The binder covered a patch of a bacterial sugar fermentation stimulation protein homolog built mostly from loops, with contributions from nearby strands and helices. This surface mixes lysine and arginine side chains with aromatic and aliphatic ones.

Target sequence: MKSRGEAARGRGRAPVIFPDPLVPGRLVRRYKRFLADVVLDDGQSVIAHVANSGSMRTVCEEGARVWLSPARTPGRALAWTWEIIELGQARVGVNTATPNRVVAEALAAGQIPALAGYSRVRREVPYAGRSRIDLLLEDDHRPACYVEIKNVTMKAGDAPEGVVAFPDAVTARGAKHVADLATMVREGARAVLVYVVQRTDGDRVRVADEIDPAYGRAFDQARAAGVEVVCLGCDVDSQQGIRVNRTLSLVRPSLSS

The starting design was an 81-residue minibinder with four strands followed by a helix.

Starting sequence: REEIPDEDENDIVVKINDNFTLRIEFEDMDDDKFIFDFKVFDKDGKLVSKKRLILDGEDPNFANKMEDEMNRQVDLFKHKQ

Folding the sequences together gives this model.
Amino acid sequence: MKSRGEAARGRGRAPVIFPDPLVPGRLVRRYKRFLADVVLDDGQSVIAHVANSGSMRTVCEEGARVWLSPARTPGRALAWTWEIIELGQARVGVNTATPNRVVAEALAAGQIPALAGYSRVRREVPYAGRSRIDLLLEDDHRPACYVEIKNVTMKAGDAPEGVVAFPDAVTARGAKHVADLATMVREGARAVLVYVVQRTDGDRVRVADEIDPAYGRAFDQARAAGVEVVCLGCDVDSQQGIRVNRTLSLVRPSLSS
Amino acid sequence: REEIPDEDENDIVVKINDNFTLRIEFEDMDDDKFIFDFKVFDKDGKLVSKKRLILDGEDPNFANKMEDEMNRQVDLFKHKQ
């Protein structure tokens, strides 16, 4: 079947993210955190922007197939953005701006039941003094819902099959962001922490206490205060784009010690 | 070869036109934040403009904000003498 996404159960699917066709190449190296040397399939060597500040330690394989989006404005300094890497049979979205977009699109399509029932959606809203929330969901008949979205792509080498983890590095500000959500709940709002798994081989989300113990403690405290957690999986495809396609389980292995 | 930084340079270099070059210098801060300095140099290598942004590495719009400022700098200087 040529049109896999057109099956009857595809109703209400999130739109395709990429307005321009992605261009294939091979990753030479990531350097300076935000730059990637890529050789395009036509042989041209280019520099792509890495829109990801994380370590990318499990998703940055030299020689791997990558897919780049072209800059939409002519004359831009970085003509390419690295969007997708293929790791064996897994496809991984590496751009950290993508999760917000795919969540917003899935929400508009009614594909996130936990976040249903709001008539208005605002993006990038100031809150908690000096912070910014990814989405603010509003409806005249219920408290506002503050939604923080986290990109999840790390798969530890010794992880059980299908287990992905957040964070992939120490996130001192991550603990503060989660604490800010808890504050909003204490003030009478709803708050939801959304993990978006941008890799096709991720089935369950784990909090990586061993990488950032402070984040793990803040996470547990926020849940105890009433912050909700939602984990979402994505299709990642160089031709059809990236979209939310399933709900995943949170695996939280420990009682506090 | 001084007019074009080699790949050992950690900075992004954009030739705006014959008269101006944009160099974007960046460094890590604590708390997953990054300092970006957008510096414009004239044809003689003199610094003629500097703009600093501090961007949050956890901000999903990180790439857009960096690209927006890069393009703003290009737009400001693309027609200057």

All structures and outcomes here were predicted by a model, and none was measured in an experiment. Mutations always refer to the binder, and each mutant was made from and compared with the incumbent, the best design up to that point.

## D28E

D28E, in the second strand, scored above the starting design and became the incumbent. Aspartate and glutamate both formed a salt bridge with target R33. The extra methylene may have eased that pairing, though the contacts showed no clear gain.

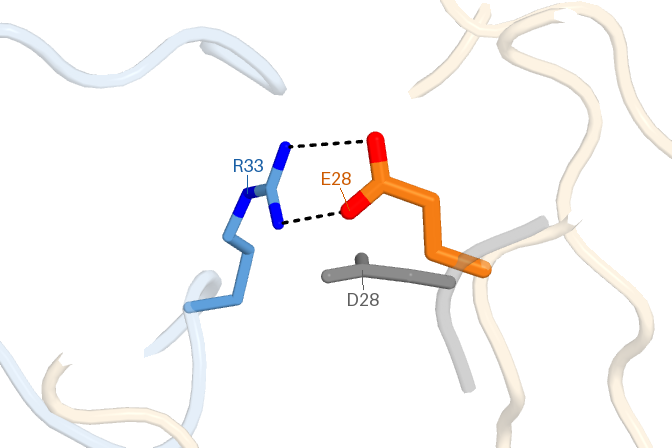
D28E beside target R33, with the old side chain in gray, the new one in orange and target residues in blue. These views use one predicted model apiece and draw its polar contacts as dashes; the text follows the consensus of the predictions, so the two can differ.

## F26V

F26V, on the same strand, ranked far lower and was dropped. The phenylalanine had lain against target K32, R33 and F34, whereas valine reached only F34. A small hydrophobic side chain apparently could not span this loop as the ring did.

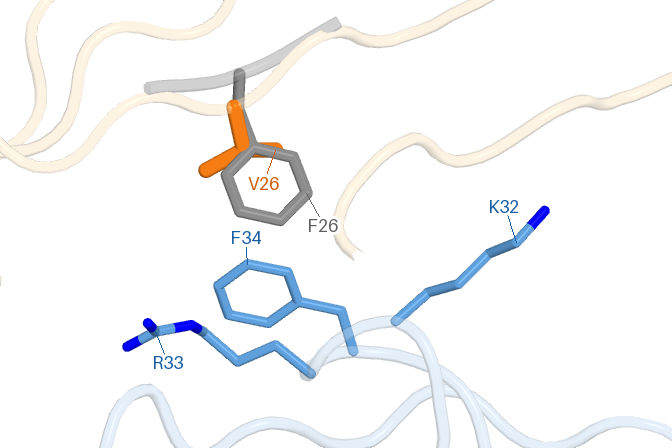
F26V with target K32, R33 and F34.

## F26S

F26S was predicted to be severely damaging, so phenylalanine stayed. Serine made no lasting contact with the target, and the binder shifted its pose. Together with the valine result, this suggested that the position needed a broad nonpolar surface.

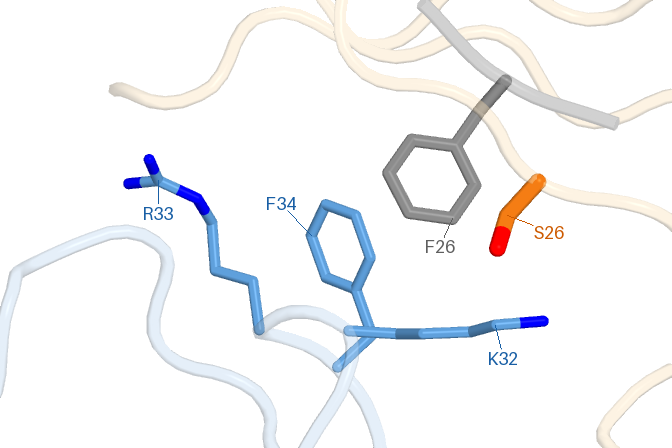
F26S with target K32, R33 and F34.

## D32G/K33D

With D32G/K33D, in the third strand, predicted affinity increased, and both mutations were kept. Binder K33 had placed a positive charge near target R173; aspartate formed a salt bridge there instead, and binder D31 gained one too. Position 32 only grazed the target before and after. Relief of repulsion was a plausible cause, but the mutations were not tested separately.

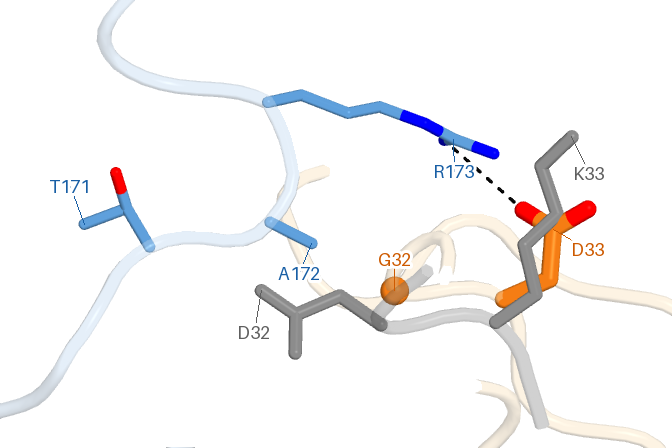
D32G/K33D near target T171, A172 and R173.

## R1P

R1P, at the N-terminus, scored level with the incumbent and was not retained. Neither arginine nor proline settled against the target, consistent with the lack of effect.

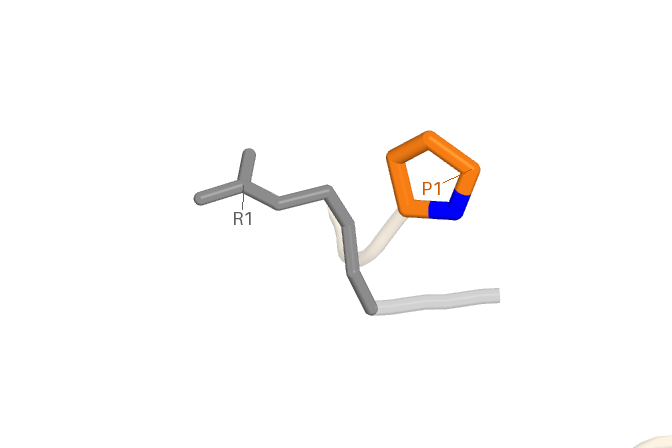
R1P, with no target residue close enough to be drawn.

## F36W

F36W, in the third strand, scored below the incumbent and was discarded. Either ring rested against target F34, but in the mutant binder I12 lost its contact with target K32, while binder V14 gained one with target A77. The bulkier indole may have disturbed the neighboring packing.

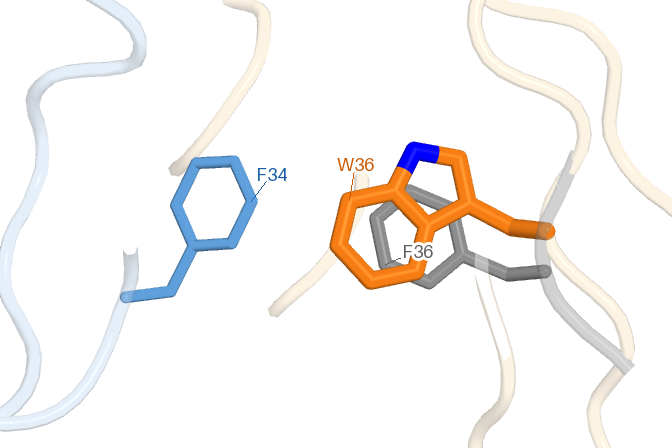
F36W next to target F34.

## E3I

E3I, in the N-terminal loop, made the design more likely to bind, by the model, and was carried forward. Glutamate had only brushed target I47, while isoleucine nestled against I47 and L78, a greasy patch presumably better suited to an aliphatic side chain. Binder R1 now reached target G75, and binder D6 and D11 formed salt bridges with target K32, as though the whole loop had settled.

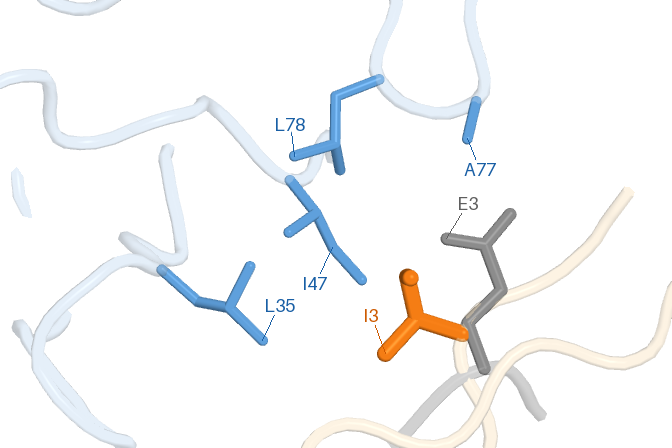
E3I among target L35, I47, A77 and L78.

## E9Q

E9Q, further along that loop, was predicted to be tolerated, leaving the incumbent in place. Glutamine lost the packing against target K32 but kept the hydrogen bond to its backbone, so the charge seemed dispensable.

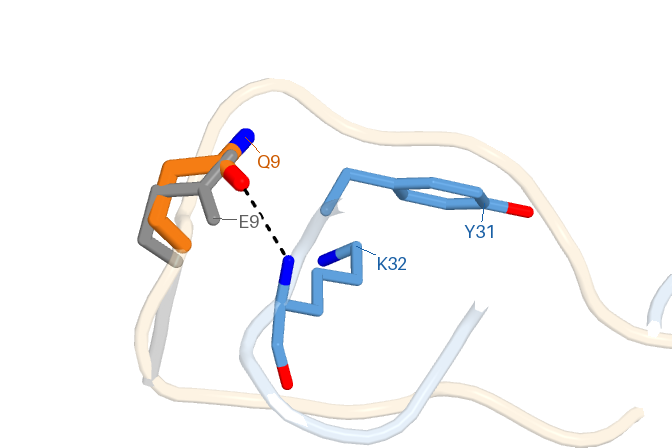
E9Q beside target Y31 and K32.

## E9H/I12Y

Predicted affinity decreased with E9H/I12Y, and neither mutation was kept. In the first strand, binder I12 had touched target K32, F34 and L35, but tyrosine met only L35. Histidine made a backbone hydrogen bond to target K32, while binder D6 lost its salt bridge and D8 its hydrogen bond to that lysine. Tyrosine may have fitted poorly, although histidine could equally have unsettled the loop.

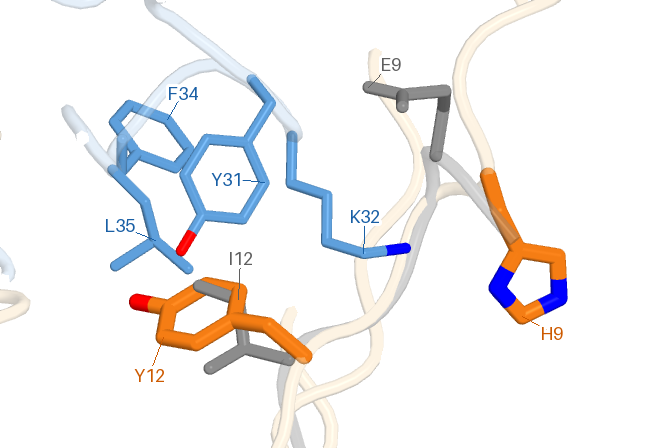
E9H/I12Y with target Y31, K32, F34 and L35.

## R1P

R1P, now made in a design carrying E3I, ranked higher and became the incumbent. Arginine had contacted target G75, and proline lay against both G75 and A77. Further away, binder E58 and P60 gained hydrogen bonds to target R173 and T96, respectively. The same mutation had been neutral earlier, which suggested that proline helped only once binder I3 had brought the terminus to the surface.

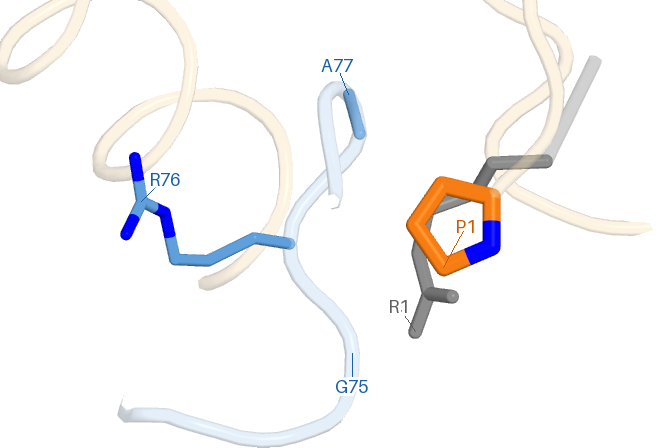
R1P near target G75, R76 and A77.

## A63T

A63T, in the helix, left the ranking about unchanged and was not adopted. Threonine preserved the contact with target A51 and also touched target F34. There seemed to be room for a slightly larger neutral side chain, but no reward for it.

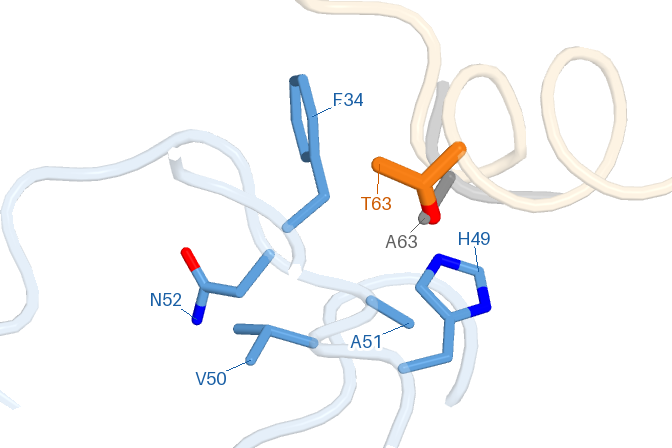
A63T with target F34, H49, V50, A51 and N52.

## D33G

D33G scored on a par with the incumbent, which kept its aspartate. Glycine gave up the salt bridge to target R173, as did binder D56, while new polar contacts to target H177 and K150 may have compensated. The earlier gain from D32G/K33D may therefore have owed more to removing the lysine, or to D32G, than to this bridge.

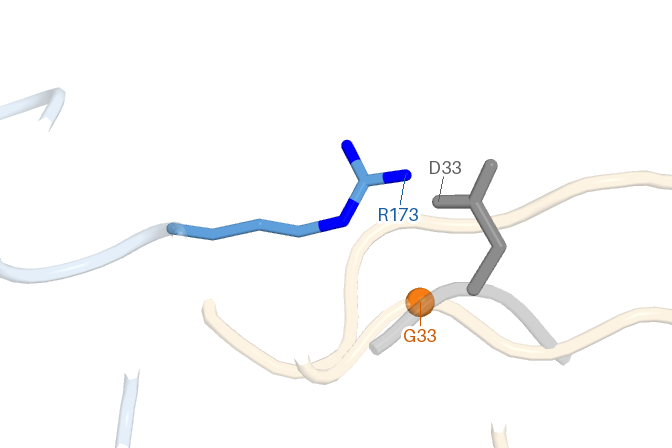
D33G beside target R173.

## D11V/F62M

D11V/F62M was predicted to be advantageous, and both mutations joined the incumbent. In the first strand, valine kept the backbone hydrogen bond to target K32 but lost the salt bridge, and binder D6 traded its own bridge for a backbone hydrogen bond. In the helix, methionine stayed against target F34 and let go of target S53. These contacts did not explain the gain; valine's preference for strands or methionine's flexibility might have contributed.

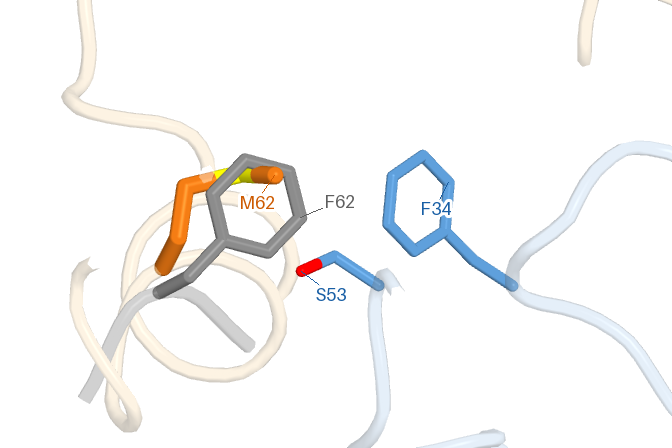
F62M with target F34 and S53.

## E58R/A63D

E58R/A63D was less likely to bind, by the model, and was set aside. From its loop, binder E58 had hydrogen-bonded to the backbone of target A172, R173 and G174; arginine retained only a contact with T171. Aspartate at 63 added hydrogen bonds to target H49 and N52, but put a charge beside the nonpolar F34 and A51. Either the lost bonds or the cost of desolvating that carboxylate could have been responsible.

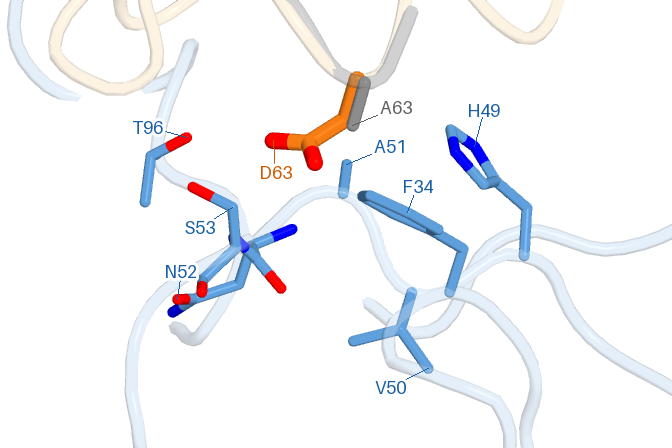
A63D among target F34, H49, V50, A51, N52, S53 and T96.

## D6S

D6S, in the N-terminal loop, left predicted affinity about the same and was not taken up. Serine kept the backbone hydrogen bond to target K32 and added another through its side chain, to no evident benefit.

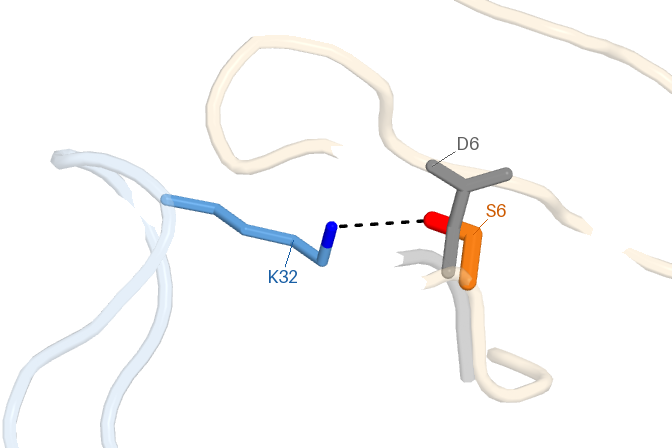
D6S next to target K32.

## The highest-ranked design

The best design carried R1P/E3I/D11V/D28E/D32G/K33D/F62M. It ranked far above the start, and its interface was predicted with confidence.

Final sequence: PEIIPDEDENVIVVKINDNFTLRIEFEEMDDGDFIFDFKVFDKDGKLVSKKRLILDGEDPNMANKMEDEMNRQVDLFKHKQ

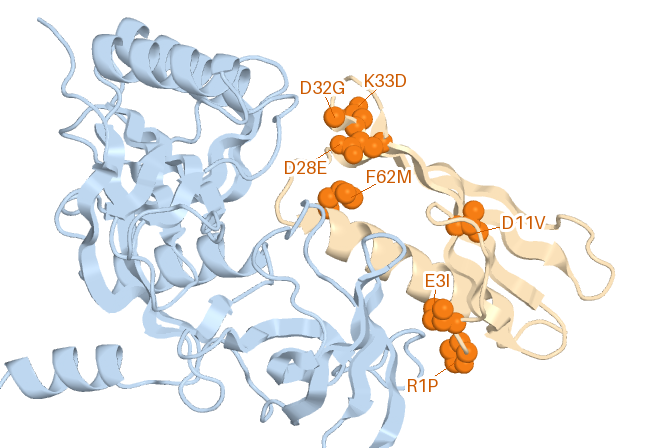
The whole final complex, with the target in pale blue, the binder in pale orange and side chains that differ from the start as orange spheres.

## What the target wants from a binder

The predictions favored a hydrophobic cradle around target F34, supplied by binder I12, F26, F34, F36, M62, A63 and M66. The clearest preference was for the large ring at binder position 26. A second nonpolar patch, target I47, A77 and L78, suited binder I3 and M70, with proline at position 1 helping once I3 was present.

Around these patches, the favored design set acids against arginines: binder E28 at target R33, binder D33 and D56 at target R173, and binder E67 and D68 at target R76. Binder E58 held the target backbone near R173, while target K32 was engaged largely through the binder's backbone. The individual charges at binder positions 6, 9 and 33 appeared dispensable.

The predictions argued against small residues at position 26, tryptophan at 36 and the combinations E9H/I12Y and E58R/A63D. More tentatively, since the evidence came from paired mutations, they disfavored positive charge near target R173.